Fitting a nanobody to the helix-and-loop surface of a sulfhydryl oxidase

A binder at this site has to meet two kinds of chemistry. Helices present acidic and amide side chains, which are costly to take out of water unless they find new partners, while an adjoining loop offers nonpolar side chains and exposed backbone. The target is a sulfhydryl oxidase from Heterotrichida, possibly one domain of it, and the binder is a nanobody.

Target sequence: MDCGEDICEEAHIPKTIYKGGNEIPCPPSKQSIGRFGWGLLHTIAAHYPDDPSDDWKDKHQRFIHAFSRTFPCKSCGYHFHQMIKEKPPKLENREQISVWTCEMHNEINAMLNKPVFPCTLESLDLRWRKGKPPCTATINNL

Starting nanobody: EVQLVESGGGLVQAGGSLRLSCVASGISIDKNLLAWYRQPPGNERDWVATITKRGTNYADSVKGRFTVSRDNAKNTLYLQMNSLEPEDTATYYCWDQRYNIWGQGTLVTVSS

Folding the sequences together gives this model.
């Protein structure tokens, strides 16, 4: 998905501002905000019901559109919003929204010269829901 | 009915060139996000190159040596591989995001 830039590349930007005996993180970079946004969307998709109510579909439809319009990276949000118009969210079940989110993410990654990922539910669940042994305790709290 | 079929793999000497083809049937590839992946023996499938309606992207390990392209008239995706190295030895797969389908793969072996 996104590169692990927050782990690998934070050396180019100060990570914290020390103030009053506490470390205060720097404001997120554009790249970090994008990564946070995709992480949230993928996690929402991973935990979406297999058989959602009509109300739940409507809430997600409204959320995704509002998110795309208010995202603080103007260029990132503009492209995402335009893509949503062309290919609306697929909200019928968890698999559809997970694959849809992955496909949207791939389109943006291609624009940013980043790798694309195969959008299978198995690979998406590994990355965003199930994880591997070091991660599994954390996922169980959702 | 809907399928991708790769071809053009084989044995080639280091420094050589090879062109892979991925022919689509039952679907149109026009404007689709298409990608090449490769799986070295005993390893996971790695991304190689992407082509979209907006352009092309490449993994760092192949930039300047590989070129992805498509021919909409022939409904075919290509991977031109130049300056091949033994590390390029792998089974190469094409993938169409729109239909989420893979080809069967074509083996490329680069000898020293």
């Amino acid at each position: 998905m996104d590169c692990g830039e927050d782990i690998c590349e934070e050396a180019h930007i100060p990570k914290t501002i020390y103030k009053g005996g506490n470390e205060i993180p720097c404001p997120p970079s554009k790249q970090s905000i994008g990564r946070f946004g995709w992480g949230l969307l993928h996690t929402i998709a991973a935990h979406y019901p297999d058989d959602p109510s009509d109300d739940w579909k409507d809430k997600h439809q409204r959320f995704i559109h509002a998110f795309s319009r208010t995202f603080p990276c103007k260029s990132c949000g503009y492209h995402f919003h335009q893509m949503i118009k062309e290919k609306p969210p697929k909200l019928e079940n968890r698999e559809q929204i997970s694959v849809w989110t992955c496909e949207m993410h791939n389109e943006i990654n291609a624009m940013l010269n980043k790798p694309v990922f195969p959008c299978t539910l198995e690979s998406l669940d590994l990355r965003w829901r199930k994880g591997k042994p070091p991660c599994t305790a954390t996922i169980n709290n959702l | 009915e809907v399928q991708l079929v790769e071809s053009g793999g084989g044995l080639v000497q280091a420094g050589g060139s090879l062109r892979l083809s991925c022919v689509a049937s039952g679907i149109s590839i026009d404007k689709n996000l298409l990608a090449w992946y490769r799986q070295p023996p005993g390893n996971e499938r790695d991304w190689v190159a992407t082509i979209t309606k907006r352009g092309t992207n490449y993994a760092d390990s192949v930039k300047g040596r590989f070129t992805v392209s498509r021919d909409n008239a022939k409904n075919t995706l290509y991977l031109q591989m130049n300056s091949l190295e033994p590390e390029d030895t792998a089974t190469y797969y094409c993938w169409d995001q729109r239909y989420n389908i893979w080809g069967q793969g074509t083996l490329v072996t680069v000898s020293s």

All structures and outcomes here are computed, and none has been checked by experiment. Residues are numbered sequentially along each chain, without an antibody numbering scheme.

At the start, the nanobody's CDR3 reaches the target's helical E103, N106 and E107, while its framework residues Y37, W47 and W102 lie against the target loop spanning K114 to P118. Each round makes replacements in the nanobody and is compared with the parent sequence, the best design up to that point.

Round 1. R98L/N100H, in CDR3, is predicted to bind better and becomes the parent sequence. The nanobody's N100 hydrogen-bonds to the backbone of target C119, whereas H100 packs against target E103 and hydrogen-bonds to it. R98 only grazes E103, and L98 has no lasting contact. An imidazole is a plausible partner for a glutamate, but the two replacements arrive together and neither can claim the gain.

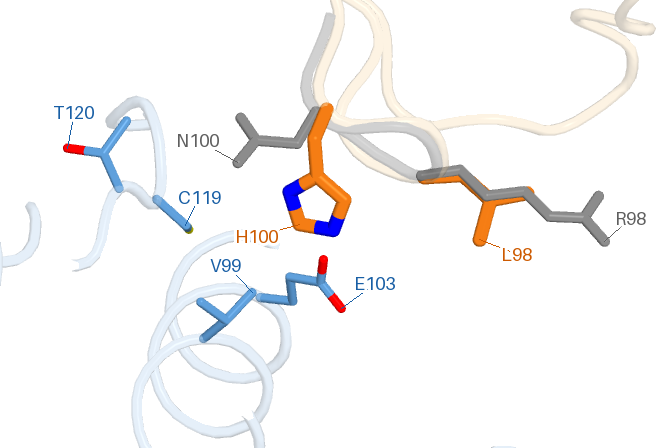
R98L/N100H near target V99, E103, C119 and T120, with old side chains in gray, new ones in orange and target residues in blue. The close-ups each come from a single predicted structure, whose polar contacts are dashed; a bond that most other predictions lack is treated as absent in the text.

Round 2. L33A/T56S is predicted to bind far worse and is dropped. In the parent, L33 of CDR1 rests on target N106, E107 and V116, bridging helix and loop, while T56 of CDR2 only brushes target N113. The variant cannot be placed reliably. Removing most of the leucine side chain is the likelier cause, although this pair does not isolate it.

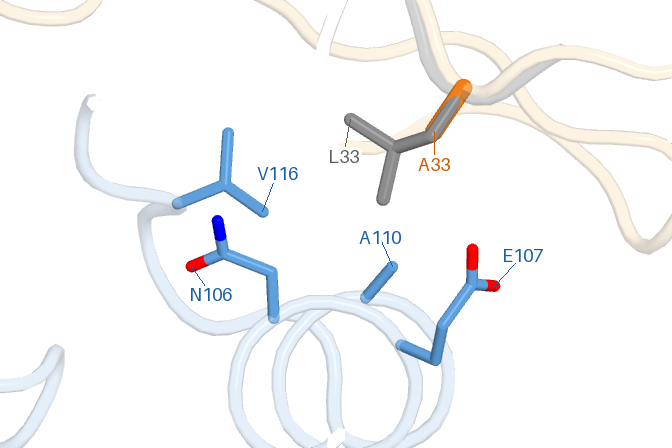
L33A, laid onto the earlier design's pose, beside target N106, E107, A110 and V116.

Round 3. With T50D in CDR2, predicted binding is far worse, and the parent stays. The nanobody's T50 packs against target V116, and the aspartate variant has no dependable binding arrangement. A carboxylate pressed against valine would give up water with no polar partner in return, which probably explains the loss.

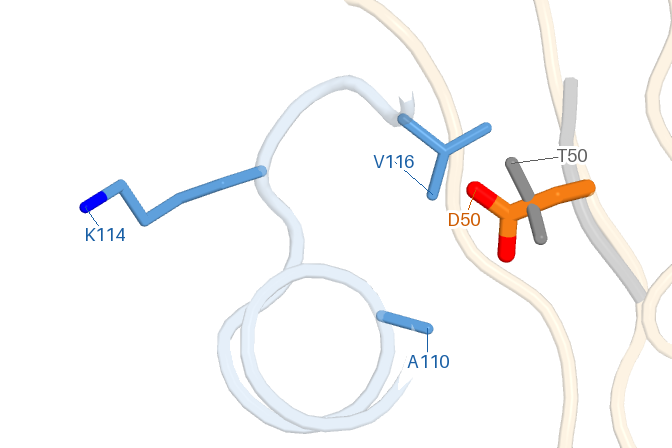
T50D with target A110, K114 and V116.

Round 4. Q97N, in CDR3, is predicted to bind better and is carried forward. Q97 packs on target E103 and hydrogen-bonds to target N106 and E107. Asparagine, shorter by a methylene, gives up the E107 bond but keeps the one to N106, bonds to the backbone of E103 and packs on both residues. The nanobody's H100 also gains packing on target V99. The shorter amide seems to let CDR3 sit more snugly on the helix.

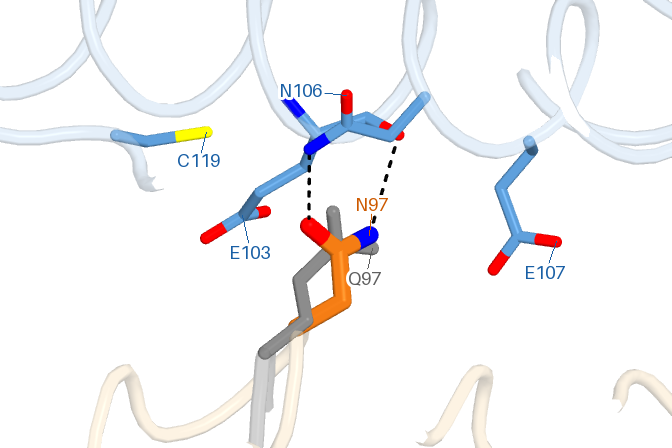
Q97N with target E103, N106, E107 and C119.

Round 5. The CDR3 pair L98G/H100N is predicted to bind far worse and is set aside. In the parent, L98 scarcely reaches target E103, but H100 packs on target V99, E103 and C119 and hydrogen-bonds to E103. No trustworthy complex emerges for the variant. Losing the ring may be responsible, but the starting design does dock with N100, so any such effect presumably depends on the surrounding residues.

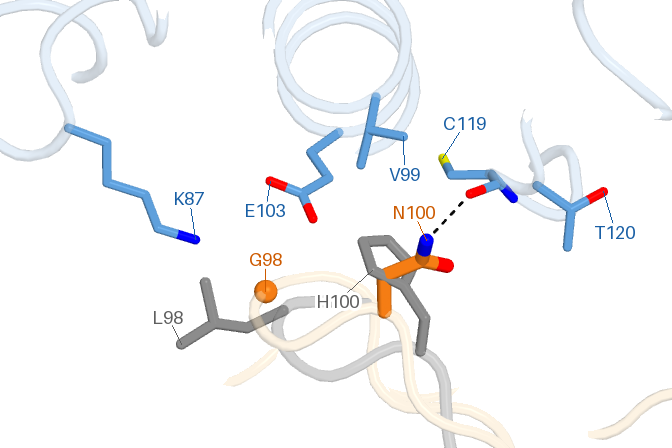
L98G/H100N with target K87, V99, E103, C119 and T120.

Round 6. A35I/W95Y is predicted to bind better and becomes the new parent. In CDR1, A35 hardly reaches target V116, whereas I35 packs against it. In CDR3, W95 lies on target F117 and P118, while Y95 packs on target E103 and C119 and hydrogen-bonds to E103. The whole nanobody shifts: its L33 trades target V116 for A110, its Y37 moves a backbone hydrogen bond from target V116 to F117 and packs there, and its K53 loses a salt bridge to target E86. Nonpolar bulk suits the valine and a phenolic hydroxyl suits the glutamate, but their contributions cannot be separated.

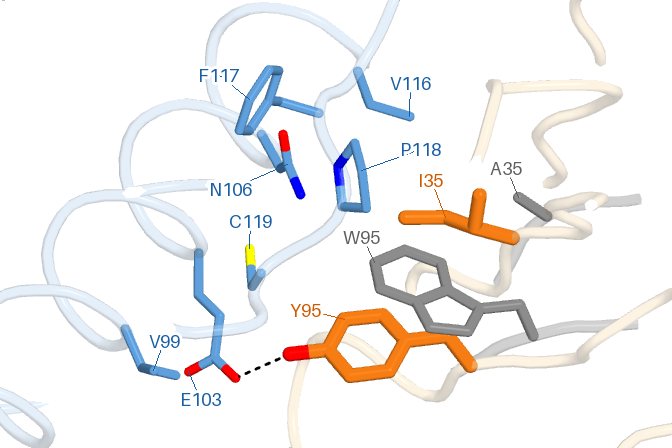
A35I/W95Y with target V99, E103, N106, V116, F117, P118 and C119.

Round 7. L98G alone is predicted to bind better and is kept. The backbone hydrogen bonds from the nanobody's L98 and N97 to target K87 disappear, its N32 bonds to K87 instead, and G98 only skims target K87 and E103. Glycine may allow CDR3 a more comfortable backbone shape. The result points toward H100N as the trouble in round 5, although the parent has changed since then.

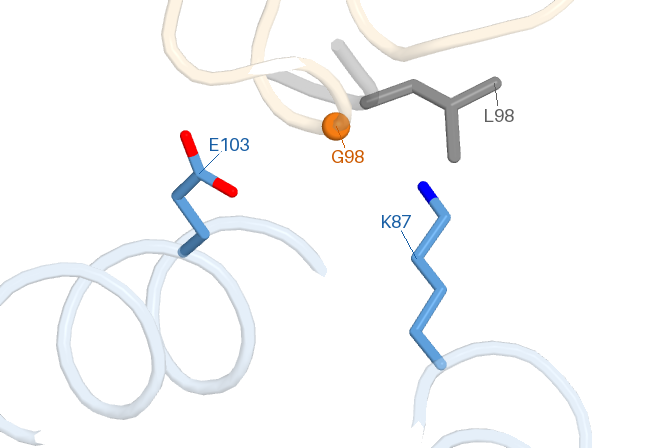
L98G with target K87 and E103.

Round 8. T52S, in CDR2, leaves predicted binding about the same, and the parent is retained. T52 makes only glancing contact with target A110, and serine has no consistent contact. The nanobody's R54 gains packing on target M111, without evident benefit. The threonine methyl appears to contribute little.

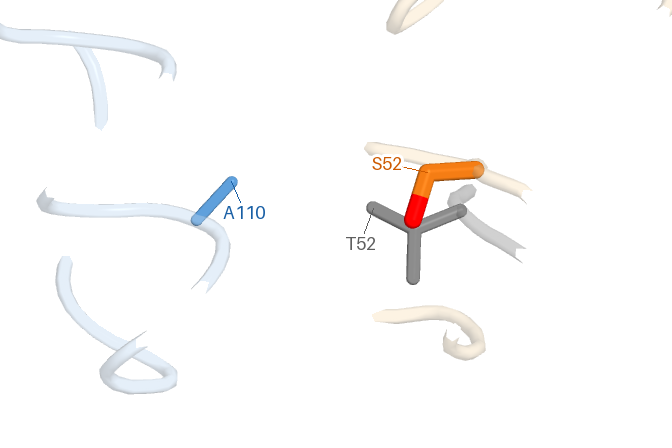
T52S beside target A110.

Round 9. For R54L/N97S the prediction is far worse binding, and the pair is discarded. In the parent, R54 of CDR2 has no stable contact, whereas N97 hydrogen-bonds to target N106 and the backbone of target E103. The variant finds no reliable placement. Suspicion falls on the serine, whose short hydroxyl side chain may be unable to span the partners that an amide reaches.

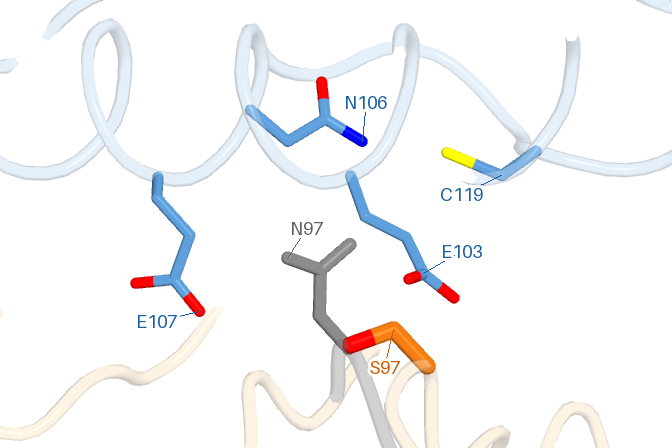
N97S with target E103, N106, E107 and C119.

Round 10. N32H, in CDR1, is predicted to bind better and enters the parent sequence. N32 hydrogen-bonds to target K87, yet H32 has no persistent target contact. Elsewhere in the nanobody, G98 gains a backbone hydrogen bond to target E103, Y99 packs on K87, and L33 loses its packing on target N106. The histidine's own contacts do not explain the gain, which may come indirectly from a resettling of CDR3.

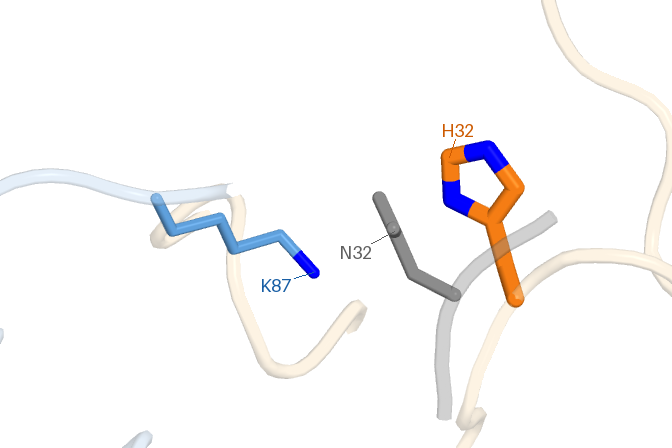
N32H beside target K87.

Round 11. G98Y/H100L is predicted to bind far worse, so the parent stands. The nanobody's G98 and H100 both hydrogen-bond through their backbones to target E103, and H100 packs on target V99. The variant yields no credible complex. Tyrosine could crowd or reshape this stretch of CDR3, and leucine lacks histidine's flat, polar ring, so either or both may be responsible.

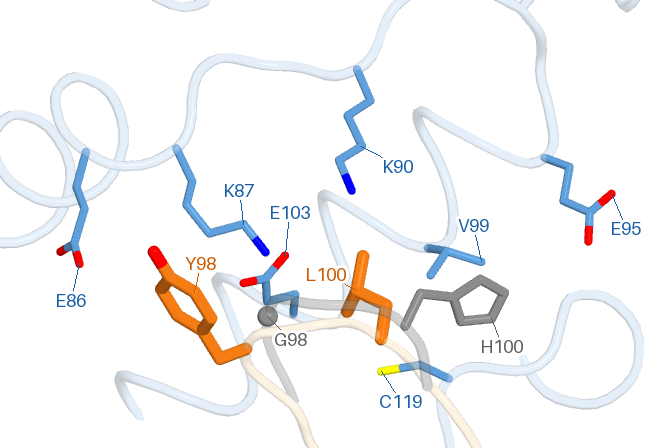
G98Y/H100L with target E86, K87, K90, E95, V99, E103 and C119.

Round 12. R54L alone makes essentially no difference to predicted binding and is not adopted. The nanobody's arginine just grazes target M111, and leucine makes no regular contact. The charge seems dispensable here, which strengthens the case against N97S in round 9.

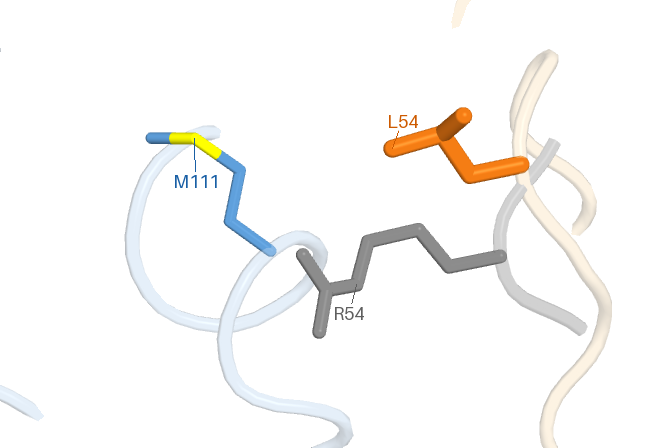
R54L beside target M111.

Round 13. D30S, in CDR1, is predicted to bind about as well as the parent, which remains in place. Neither aspartate nor serine keeps a contact with the target, so removing this charge probably matters little to the interface.

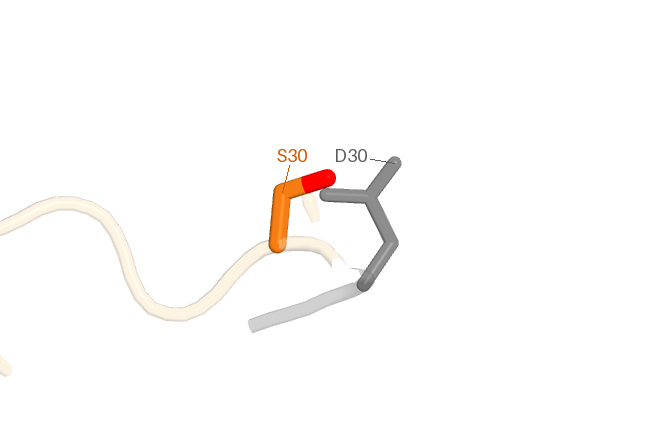
D30S, with no target residue close enough to be drawn.

Round 14. T52S, tried on the present parent, again leaves predicted binding level and is not kept. As before, the nanobody's threonine lightly touches target A110 and serine makes no sustained contact.

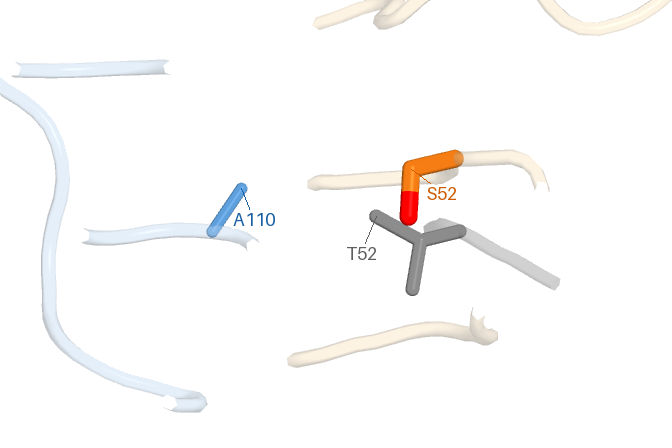
T52S next to target A110.

Round 15. Combining T52S/R54L also has no appreciable effect on predicted binding, and the parent is unchanged. The nanobody's S52 loses the faint contact with target A110, while L54 now packs on target M111, which arginine only brushes. Leucine is a natural match for methionine, but this contact, apparently at the rim, brings no net gain.

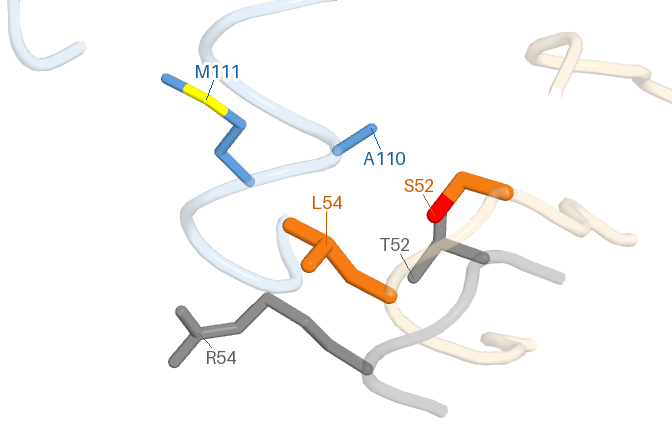
T52S/R54L with target A110 and M111.

Round 16. I35L is predicted to bind worse and is not carried forward. Both isomers pack on target V116, so the contacts alone do not account for the difference. Isoleucine branches nearer the backbone, and that shape may fit the space beside the valine better.

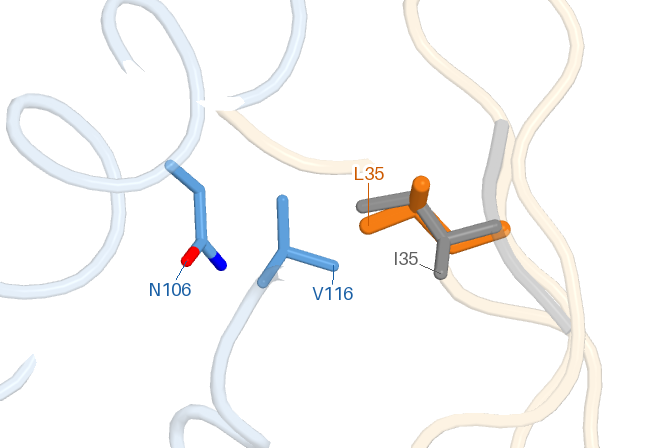
I35L with target N106 and V116.

The best design overall is the parent sequence from round 10. It carries N32H/A35I/W95Y/Q97N/R98G/N100H, is predicted to bind far better than the starting nanobody, and has a confidently modelled interface.

Final nanobody: EVQLVESGGGLVQAGGSLRLSCVASGISIDKHLLIWYRQPPGNERDWVATITKRGTNYADSVKGRFTVSRDNAKNTLYLQMNSLEPEDTATYYCYDNGYHIWGQGTLVTVSS

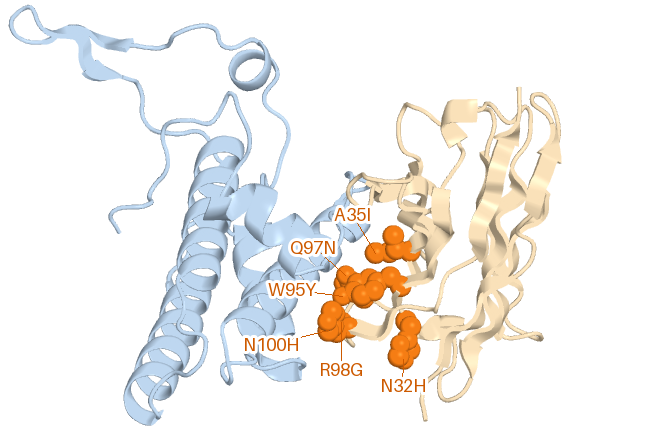
The final complex, with the target in pale blue, the nanobody in pale orange and the side chains that differ from the start as orange spheres.

On the helix, the predictions favor neutral hydrogen-bonding groups gathered around target E103 and N106. The nanobody supplies tyrosine at 95, the short amide of asparagine at 97, and the backbones of G98 and H100, with the histidine also packing on target V99. Y99 lies against target K87, and L33 covers target E107 and A110. Histidine is preferred to asparagine at nanobody position 32, seemingly for indirect reasons.

Along the target loop, the predictions favor closely fitted nonpolar and aromatic side chains. Isoleucine at nanobody position 35 suits target V116 better than leucine does. Framework residues Y37, R45, W47 and W102, never varied here, cover the target from P115 to T120, and Y37 also hydrogen-bonds to target N106 and the backbone of F117. Nanobody positions 30, 52 and 54 tolerate the replacements tried.

The clearest thing to avoid, by these predictions, is an acidic side chain at nanobody position 50, next to target V116. Shrinking L33 or N97, replacing H100 and putting a bulky ring at 98 also look risky, although each of these warnings rests on a paired replacement.